The starting design is a nanobody that sits against a TfoX N-terminal domain-containing protein from Pseudomonadota, touching it with all three of its binding loops, the CDRs. Every structure and outcome here is a computed prediction, with no experiment to confirm it.

Target: MAAADSFHEYVKELFAGVGPVQIKRMFGGAGGYADGVMFLLLGNETIHIKVDDALKLELREEGSGPFAWTPQGGPRAGETIDLGYWRLPDSALDDPDEAAIWGRKALAVARAKAAGRPKKPARARAVKQKSSATSKTTKKNKR

Starting nanobody: EVQLVESGGGVVQPGGSLRLSCVASRIISSRGTKAWYRQTPGNQRDWLATIVAKRYMNYADSVKGRFTVSRDNAKNTVYLQMNSLRPEDTALYYCRDVPNDYWGQGTLVTVSS

Modelled complex:
Amino acid sequence: MAAADSFHEYVKELFAGVGPVQIKRMFGGAGGYADGVMFLLLGNETIHIKVDDALKLELREEGSGPFAWTPQGGPRAGETIDLGYWRLPDSALDDPDEAAIWGRKALAVARAKAAGRPKKPARARAVKQKSSATSKTTKKNKR
Amino acid sequence: EVQLVESGGGVVQPGGSLRLSCVASRIISSRGTKAWYRQTPGNQRDWLATIVAKRYMNYADSVKGRFTVSRDNAKNTVYLQMNSLRPEDTALYYCRDVPNDYWGQGTLVTVSS
Repeated sequence: MAAADSFHEYVKELFAGVGPVQIKRMFGGAGGYADGVMFLLLGNETIHIKVDDALKLELREEGSGPFAWTPQGGPRAGETIDLGYWRLPDSALDDPDEAAIWGRKALAVARAKAAGRPKKPARARAVKQKSSATSKTTKKNKR
Repeated sequence: EVQLVESGGGVVQPGGSLRLSCVASRIISSRGTKAWYRQTPGNQRDWLATIVAKRYMNYADSVKGRFTVSRDNAKNTVYLQMNSLRPEDTALYYCRDVPNDYWGQGTLVTVSS
């Protein structure tokens, strides 16, 4: 079942605390974007947020779990594919302040992953994705 | 074990009303997406309505204006209020927990004079 336009408006309102959210439709669902970075996955009128390993631990404590997709054709048919999105916690579904907290965490994850991906010409080297320790390039960096 | 239990079906005359209930086990999200479906013999299940939290509801064209989905989060229960029932509404009605793809056993609604 494809999502209706009214569901996309509900999602935009729910995550308004993250900033303007743009919804882009795709087969069977949609993606939610902030500043061109996808941090929401919408399908079957459900909401999932972009995760890394740390955010999965927080979400597991809230009873959340992964969105799992199983292709019906092609070379990976029948294989469950981890798309890197987990369900938004139940309590956030009618609480925009809580949804914004989770949304900002997911957006930060999505931005960090986008910044770390190689680009054709030059790769920007984000200094320390996690902050605390410094300085290095990673390790020792060229500072 | 049984995760969803529908109830409230029965026999009603055309133009009548029924309210169906779907009680979910405590391990199922009380605000998460639930949907109602119905099935007649020899056919696939037809989607009727979806609810997310208490803020988003959507309906199939065939039931818009006659059916209303709602929920009581404290009871982990979703309802389908069915008004202006017609003979073609006769079916087995199912509740689905969409994130987990759990289905109940169904409750039978018969609309007959």

Residues are numbered sequentially along each chain. In CDR1, S29 through G32 hydrogen-bond to the target's D90, R31 forms a salt bridge with its D94, and T33 meets its E45. In CDR2, V52, A53, R55 and Y56 cover a helical patch of the target made of S6, F7, Y10, L93 and D94. In CDR3, V98 and P99 rest on the target's loop residues N44 and T46. This design is the initial running best.

With R55E+Y56I+N58P in CDR2, predicted affinity falls sharply. In the starting design, R55 lies against the target's Y10 and D94, Y56 covers its S6, F7 and Y10 while hydrogen-bonding to E45, and N58 only grazes E45. The mutant cannot be placed reliably, so any reason is an inference: glutamate may repel D94, isoleucine lacks tyrosine's ring and hydroxyl, and proline may strain the backbone.

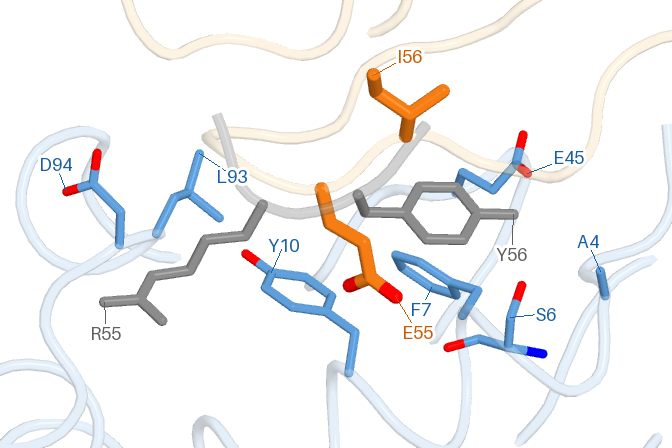
Y56I and R55E laid onto the earlier pose, with old side chains gray, new ones orange, and target residues including F7, Y10 and D94 blue. In every panel, a dashed line is a polar contact in that particular model; the text follows the consensus of the predictions, so the two can differ.

T50Y+Y56H+V98Q makes predicted affinity fall, and leaves the binding position uncertain. T50, in CDR2, sits against the target's E45, where tyrosine may be too bulky. Histidine could cover less of the helix than Y56 does, and glutamine replaces valine's compact contact on the target's N44 with a flexible, polar chain.

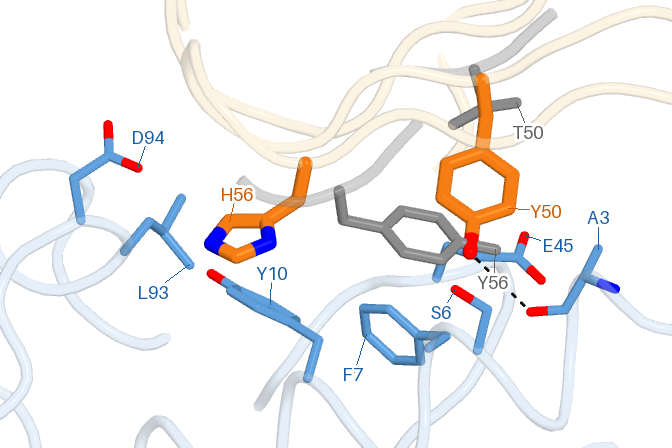
Y56H and T50Y beside the target's S6, F7, Y10 and E45.

For S30K+G32K in CDR1, predicted affinity falls steeply. Both original residues hydrogen-bond to the target's D90 through their backbones, and S30 adds its hydroxyl. Lysine complements aspartate in charge, yet no dependable complex emerges. Perhaps this closely fitted loop cannot make room for the long side chains.

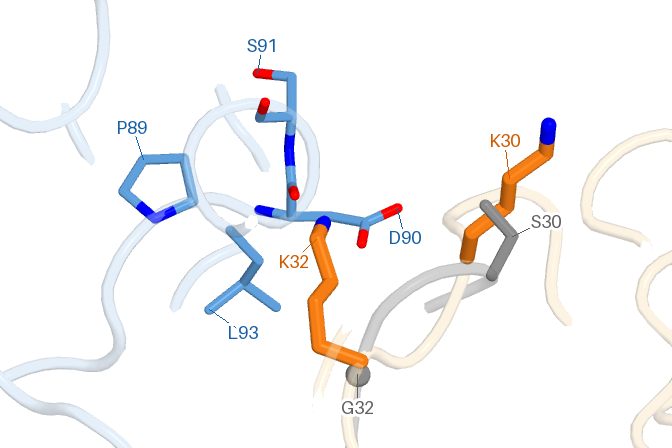
G32K and S30K overlaid on the earlier pose, near the target's D90, S91 and L93.

R31I+T50Y brings a large fall in predicted affinity. Isoleucine cannot reproduce R31's salt bridge to the target's D94, and tyrosine again may crowd the target's E45. Either could be responsible, and the mutant's placement is too doubtful to say more.

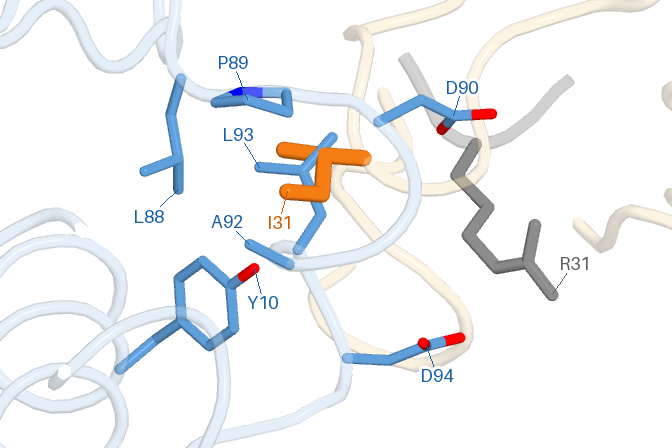
R31I set on the earlier pose among the target's D90, L93 and D94.

With S30K+P99Y, predicted affinity rises sharply, and this mutant becomes the running best. In CDR3, P99 touches only the target's T46, whereas Y99 also reaches the strand residues H48 and R87 and hydrogen-bonds to the backbone of I47. Tyrosine offers both a broad ring for packing and a polar tip. K30 loses serine's side-chain bond to the target's D90 but keeps the backbone one, and R31 now also leans on the target's D94.

The contacts point toward Y99, although the swaps are not tested apart. Since lysine is tolerated at position 30 here, G32K looks the likelier problem in S30K+G32K.

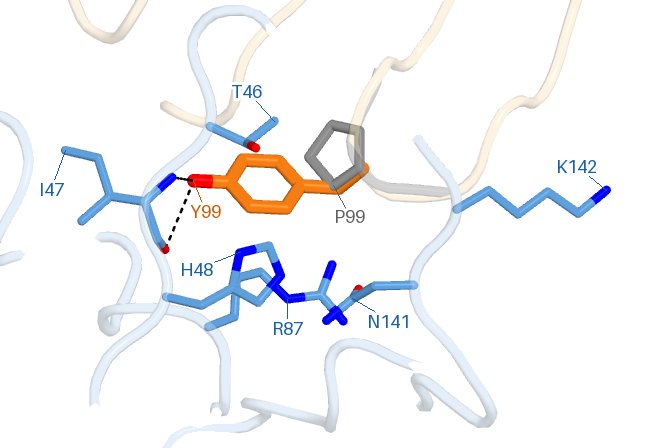
P99Y with the target's T46, I47, H48 and R87, the old binder laid onto the new pose.

K34R+V98I+N100G makes predicted affinity rise, and all three swaps join the running best. V98, by now resting on the target's T46, gives way to an isoleucine that spans both N44 and T46, so the extra carbon may improve the fit. Position 34, in CDR1, has no lasting target contact before or after, and position 100, in CDR3, loses only a glancing touch on the target's K140. Their share is unknown.

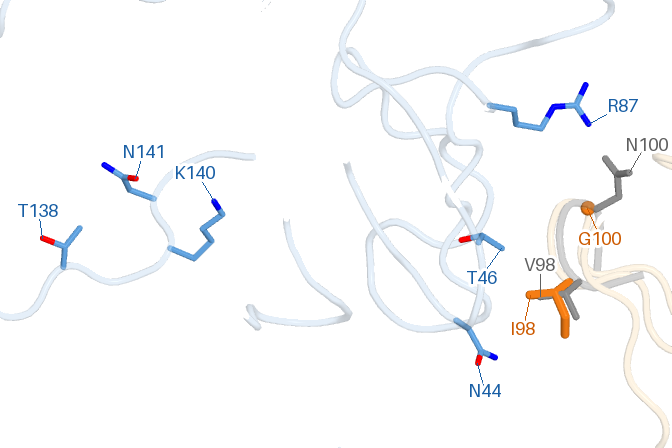
V98I and N100G with the target's N44, T46 and K140.

After G32E+A53L, predicted affinity falls a long way. In the running best, G32 just brushes the target's D90 and L93, and A53 nestles against its L93 and D94. The mutant has no trustworthy placement. Both swaps plausibly add bulk where there is little space, and glutamate would also bring negative charge toward D90.

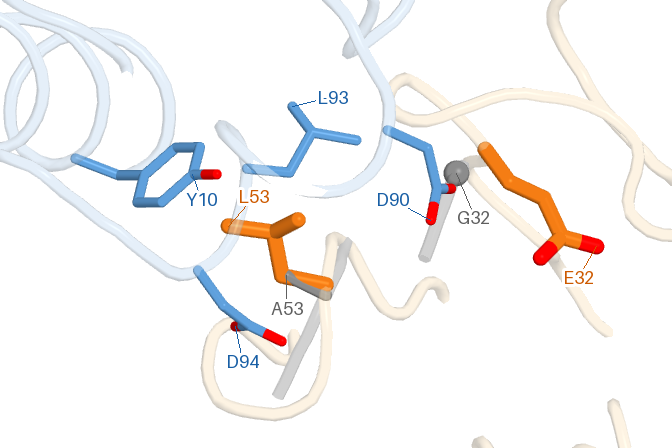
A53L and G32E on the earlier pose, facing the target's D90, L93 and D94.

The mutant K30R+G32S+Y99G shows a steep fall in predicted affinity, and its orientation on the target is unresolved. Glycine removes the side chain with which Y99 engages the target's T46, I47, H48 and R87. Near the target's D90, arginine preserves K30's charge, but even serine may be an awkward substitute for G32.

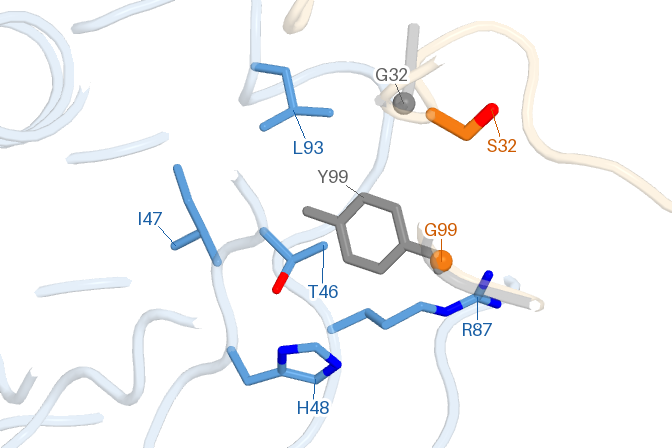
Y99G and G32S superimposed on the earlier pose, with the target's T46, H48, R87 and L93.

With S29E+V52I+Y56R, predicted affinity falls heavily. S29 hydrogen-bonds to the target's D90, which glutamate would tend to repel. V52 and Y56 both lie against the target's Y10, and a larger branched residue beside a flexible, charged one may disturb that packing. The new contacts cannot be assigned with confidence.

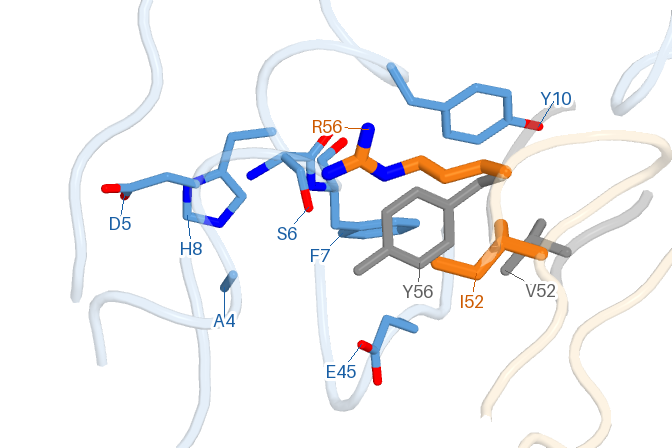
Y56R and V52I placed on the earlier pose by the target's S6, F7, Y10 and E45.

For T50V+I98L+D101N, predicted affinity rises, giving a new running best. Valine, shaped like threonine but without the hydroxyl, stays against the target's E45. L98 keeps the target's N44 and lets go of T46, while position 101 in CDR3 has no persistent contact either way. Elsewhere, A53 loses the target's D94 and Y56 loses its hydrogen bond to E45. The contacts do not explain the gain, though shedding a negative charge might help against this acidic site.

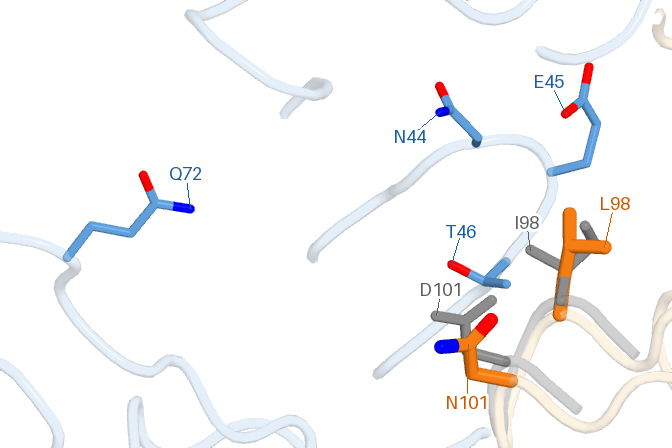
I98L and D101N with the target's N44, E45 and T46.

S29G+K54P+Y99R produces a large fall in predicted affinity, with no reliable arrangement of the two proteins. Glycine lacks the hydroxyl that S29 offers the target's D90. K54, in CDR2, makes a backbone hydrogen bond to the target's D94, which proline, having no amide hydrogen, could break. Arginine in place of Y99 would face the like charge of the target's R87.

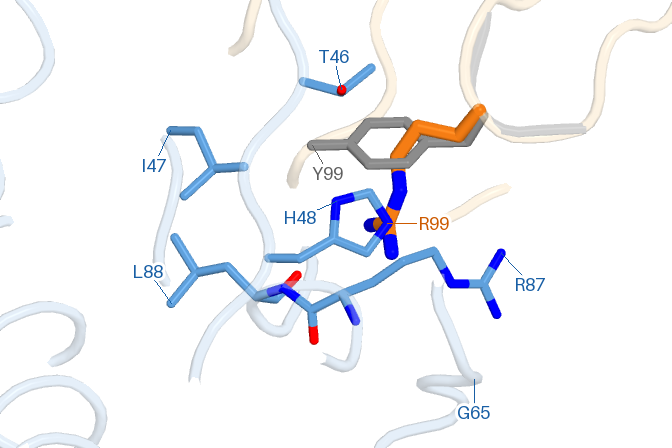
Y99R laid over the earlier pose near the target's T46, H48 and R87.

With S29E+Y56K, predicted affinity falls sharply. Glutamate again replaces a hydrogen-bond partner of the target's D90 with a like charge. Y56 now hydrogen-bonds to the target's S6 and lies across S6, F7 and Y10, a surface that lysine's narrow chain probably covers poorly. Where the mutant would sit is unclear.

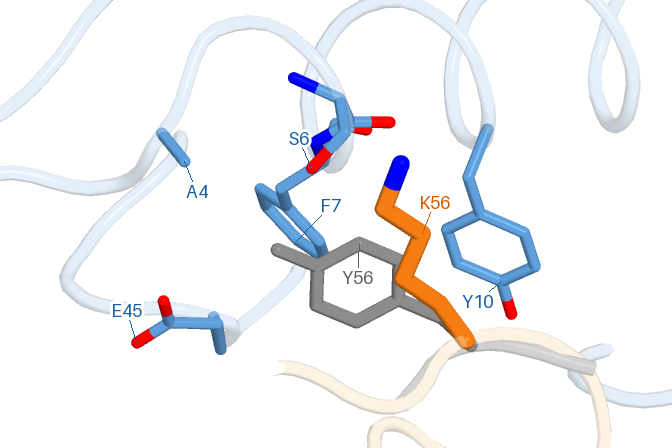
Y56K on the earlier pose, next to the target's S6, F7 and Y10.

K30S+L98V+Y99P restores three starting residues, and predicted affinity falls steeply. Position 30 only skims the target's D90 as either residue, and position 98 trades the target's N44 for T46. P99 merely grazes T46 and R87, giving up tyrosine's packing and hydrogen bond. Although V52 gains the target's L93, R31 loses its backbone bond and salt bridge to D90 and its packing against D94. This suggests that contacts in CDR3 may help seat CDR1 too.

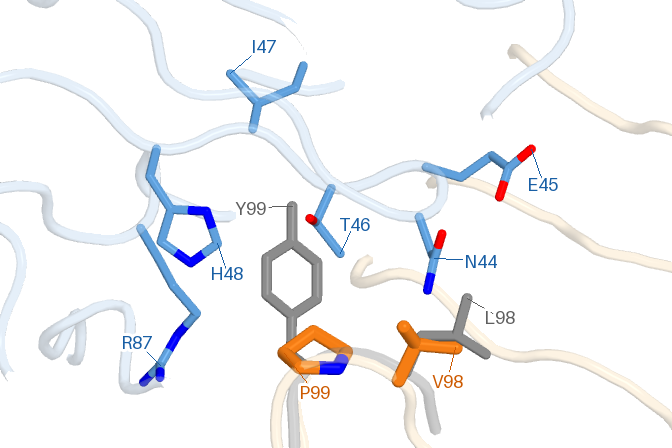
Y99P and L98V with the target's N44, T46, H48 and R87.

For S29K+R31H, the fall in predicted affinity is large. In the running best, S29 hydrogen-bonds to the target's D90, while R31 lies along its L93 and forms salt bridges with both D90 and D94. Histidine, shorter and mostly neutral, is unlikely to span those acids, and lysine at 29 apparently cannot compensate. The mutant's own contacts remain uncertain.

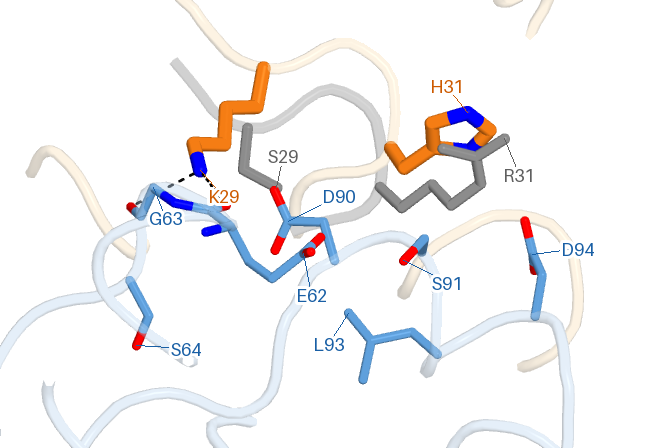
R31H and S29K with the target's D90, L93 and D94.

V50A+Y56K+L98F makes predicted affinity fall far, leaving no well-defined complex. Alanine offers the target's E45 less surface than valine, lysine again takes the aromatic ring away from its F7 and Y10, and phenylalanine may be too large for leucine's place on its N44.

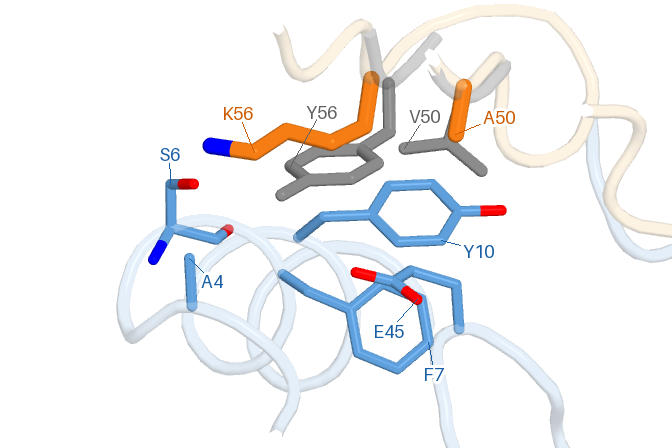
Y56K and V50A overlaid on the earlier pose, with the target's F7, Y10 and E45.

With R34K+V50T+G100N, all returns to starting residues, predicted affinity falls sharply. Positions 34 and 100 still have no lasting target contact, position 50 still meets the target's E45, and Y56 even regains its hydrogen bond to E45. The contacts offer no explanation. These residues may instead influence how the loops are held, and an added hydrogen bond is evidently no guarantee of improvement.

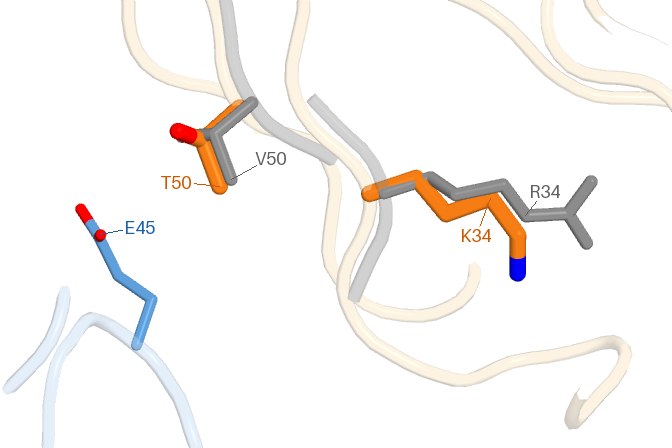
V50T and R34K with the target's E45.

The best design overall is the one reached with T50V+I98L+D101N. Relative to the start it carries S30K+K34R+T50V+V98L+P99Y+N100G+D101N, its predicted affinity is much higher, and its interface is modelled with confidence.

Final nanobody: EVQLVESGGGVVQPGGSLRLSCVASRIISKRGTRAWYRQTPGNQRDWLAVIVAKRYMNYADSVKGRFTVSRDNAKNTVYLQMNSLRPEDTALYYCRDLYGNYWGQGTLVTVSS

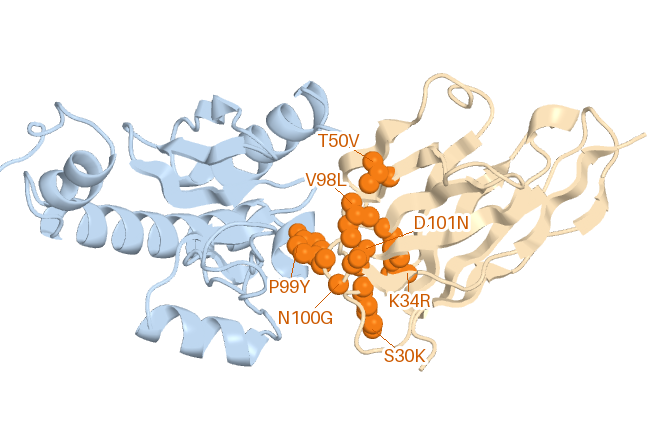
The whole final complex, with the target pale blue, the binder pale orange, and side chains that differ from the start as orange spheres.

Against the target's acidic D90 and D94, the predictions favor a small hydrogen-bond donor at binder position 29, arginine at 31 and glycine at 32, supported by the backbone of K54. Over the target's F7, Y10 and L93, they favor compact hydrophobic residues at 52 and 53, followed by R55 and a tyrosine at 56. Along the target's N44 to H48, they favor T33, valine at 50, a medium aliphatic residue at 98, and a tyrosine at 99 that also reaches the target's R87. The framework's W47 adds a contact with the target's M1, and R34 and G100 are worth keeping with V50 despite having no steady contacts.

Because the swaps come in groups, each of these preferences is an inference. Taken together, the predictions favor keeping acidic side chains away from the target's D90 and D94, avoiding extra bulk at binder positions 32, 50 and 53, and preserving R31 and both tyrosines, Y56 and Y99.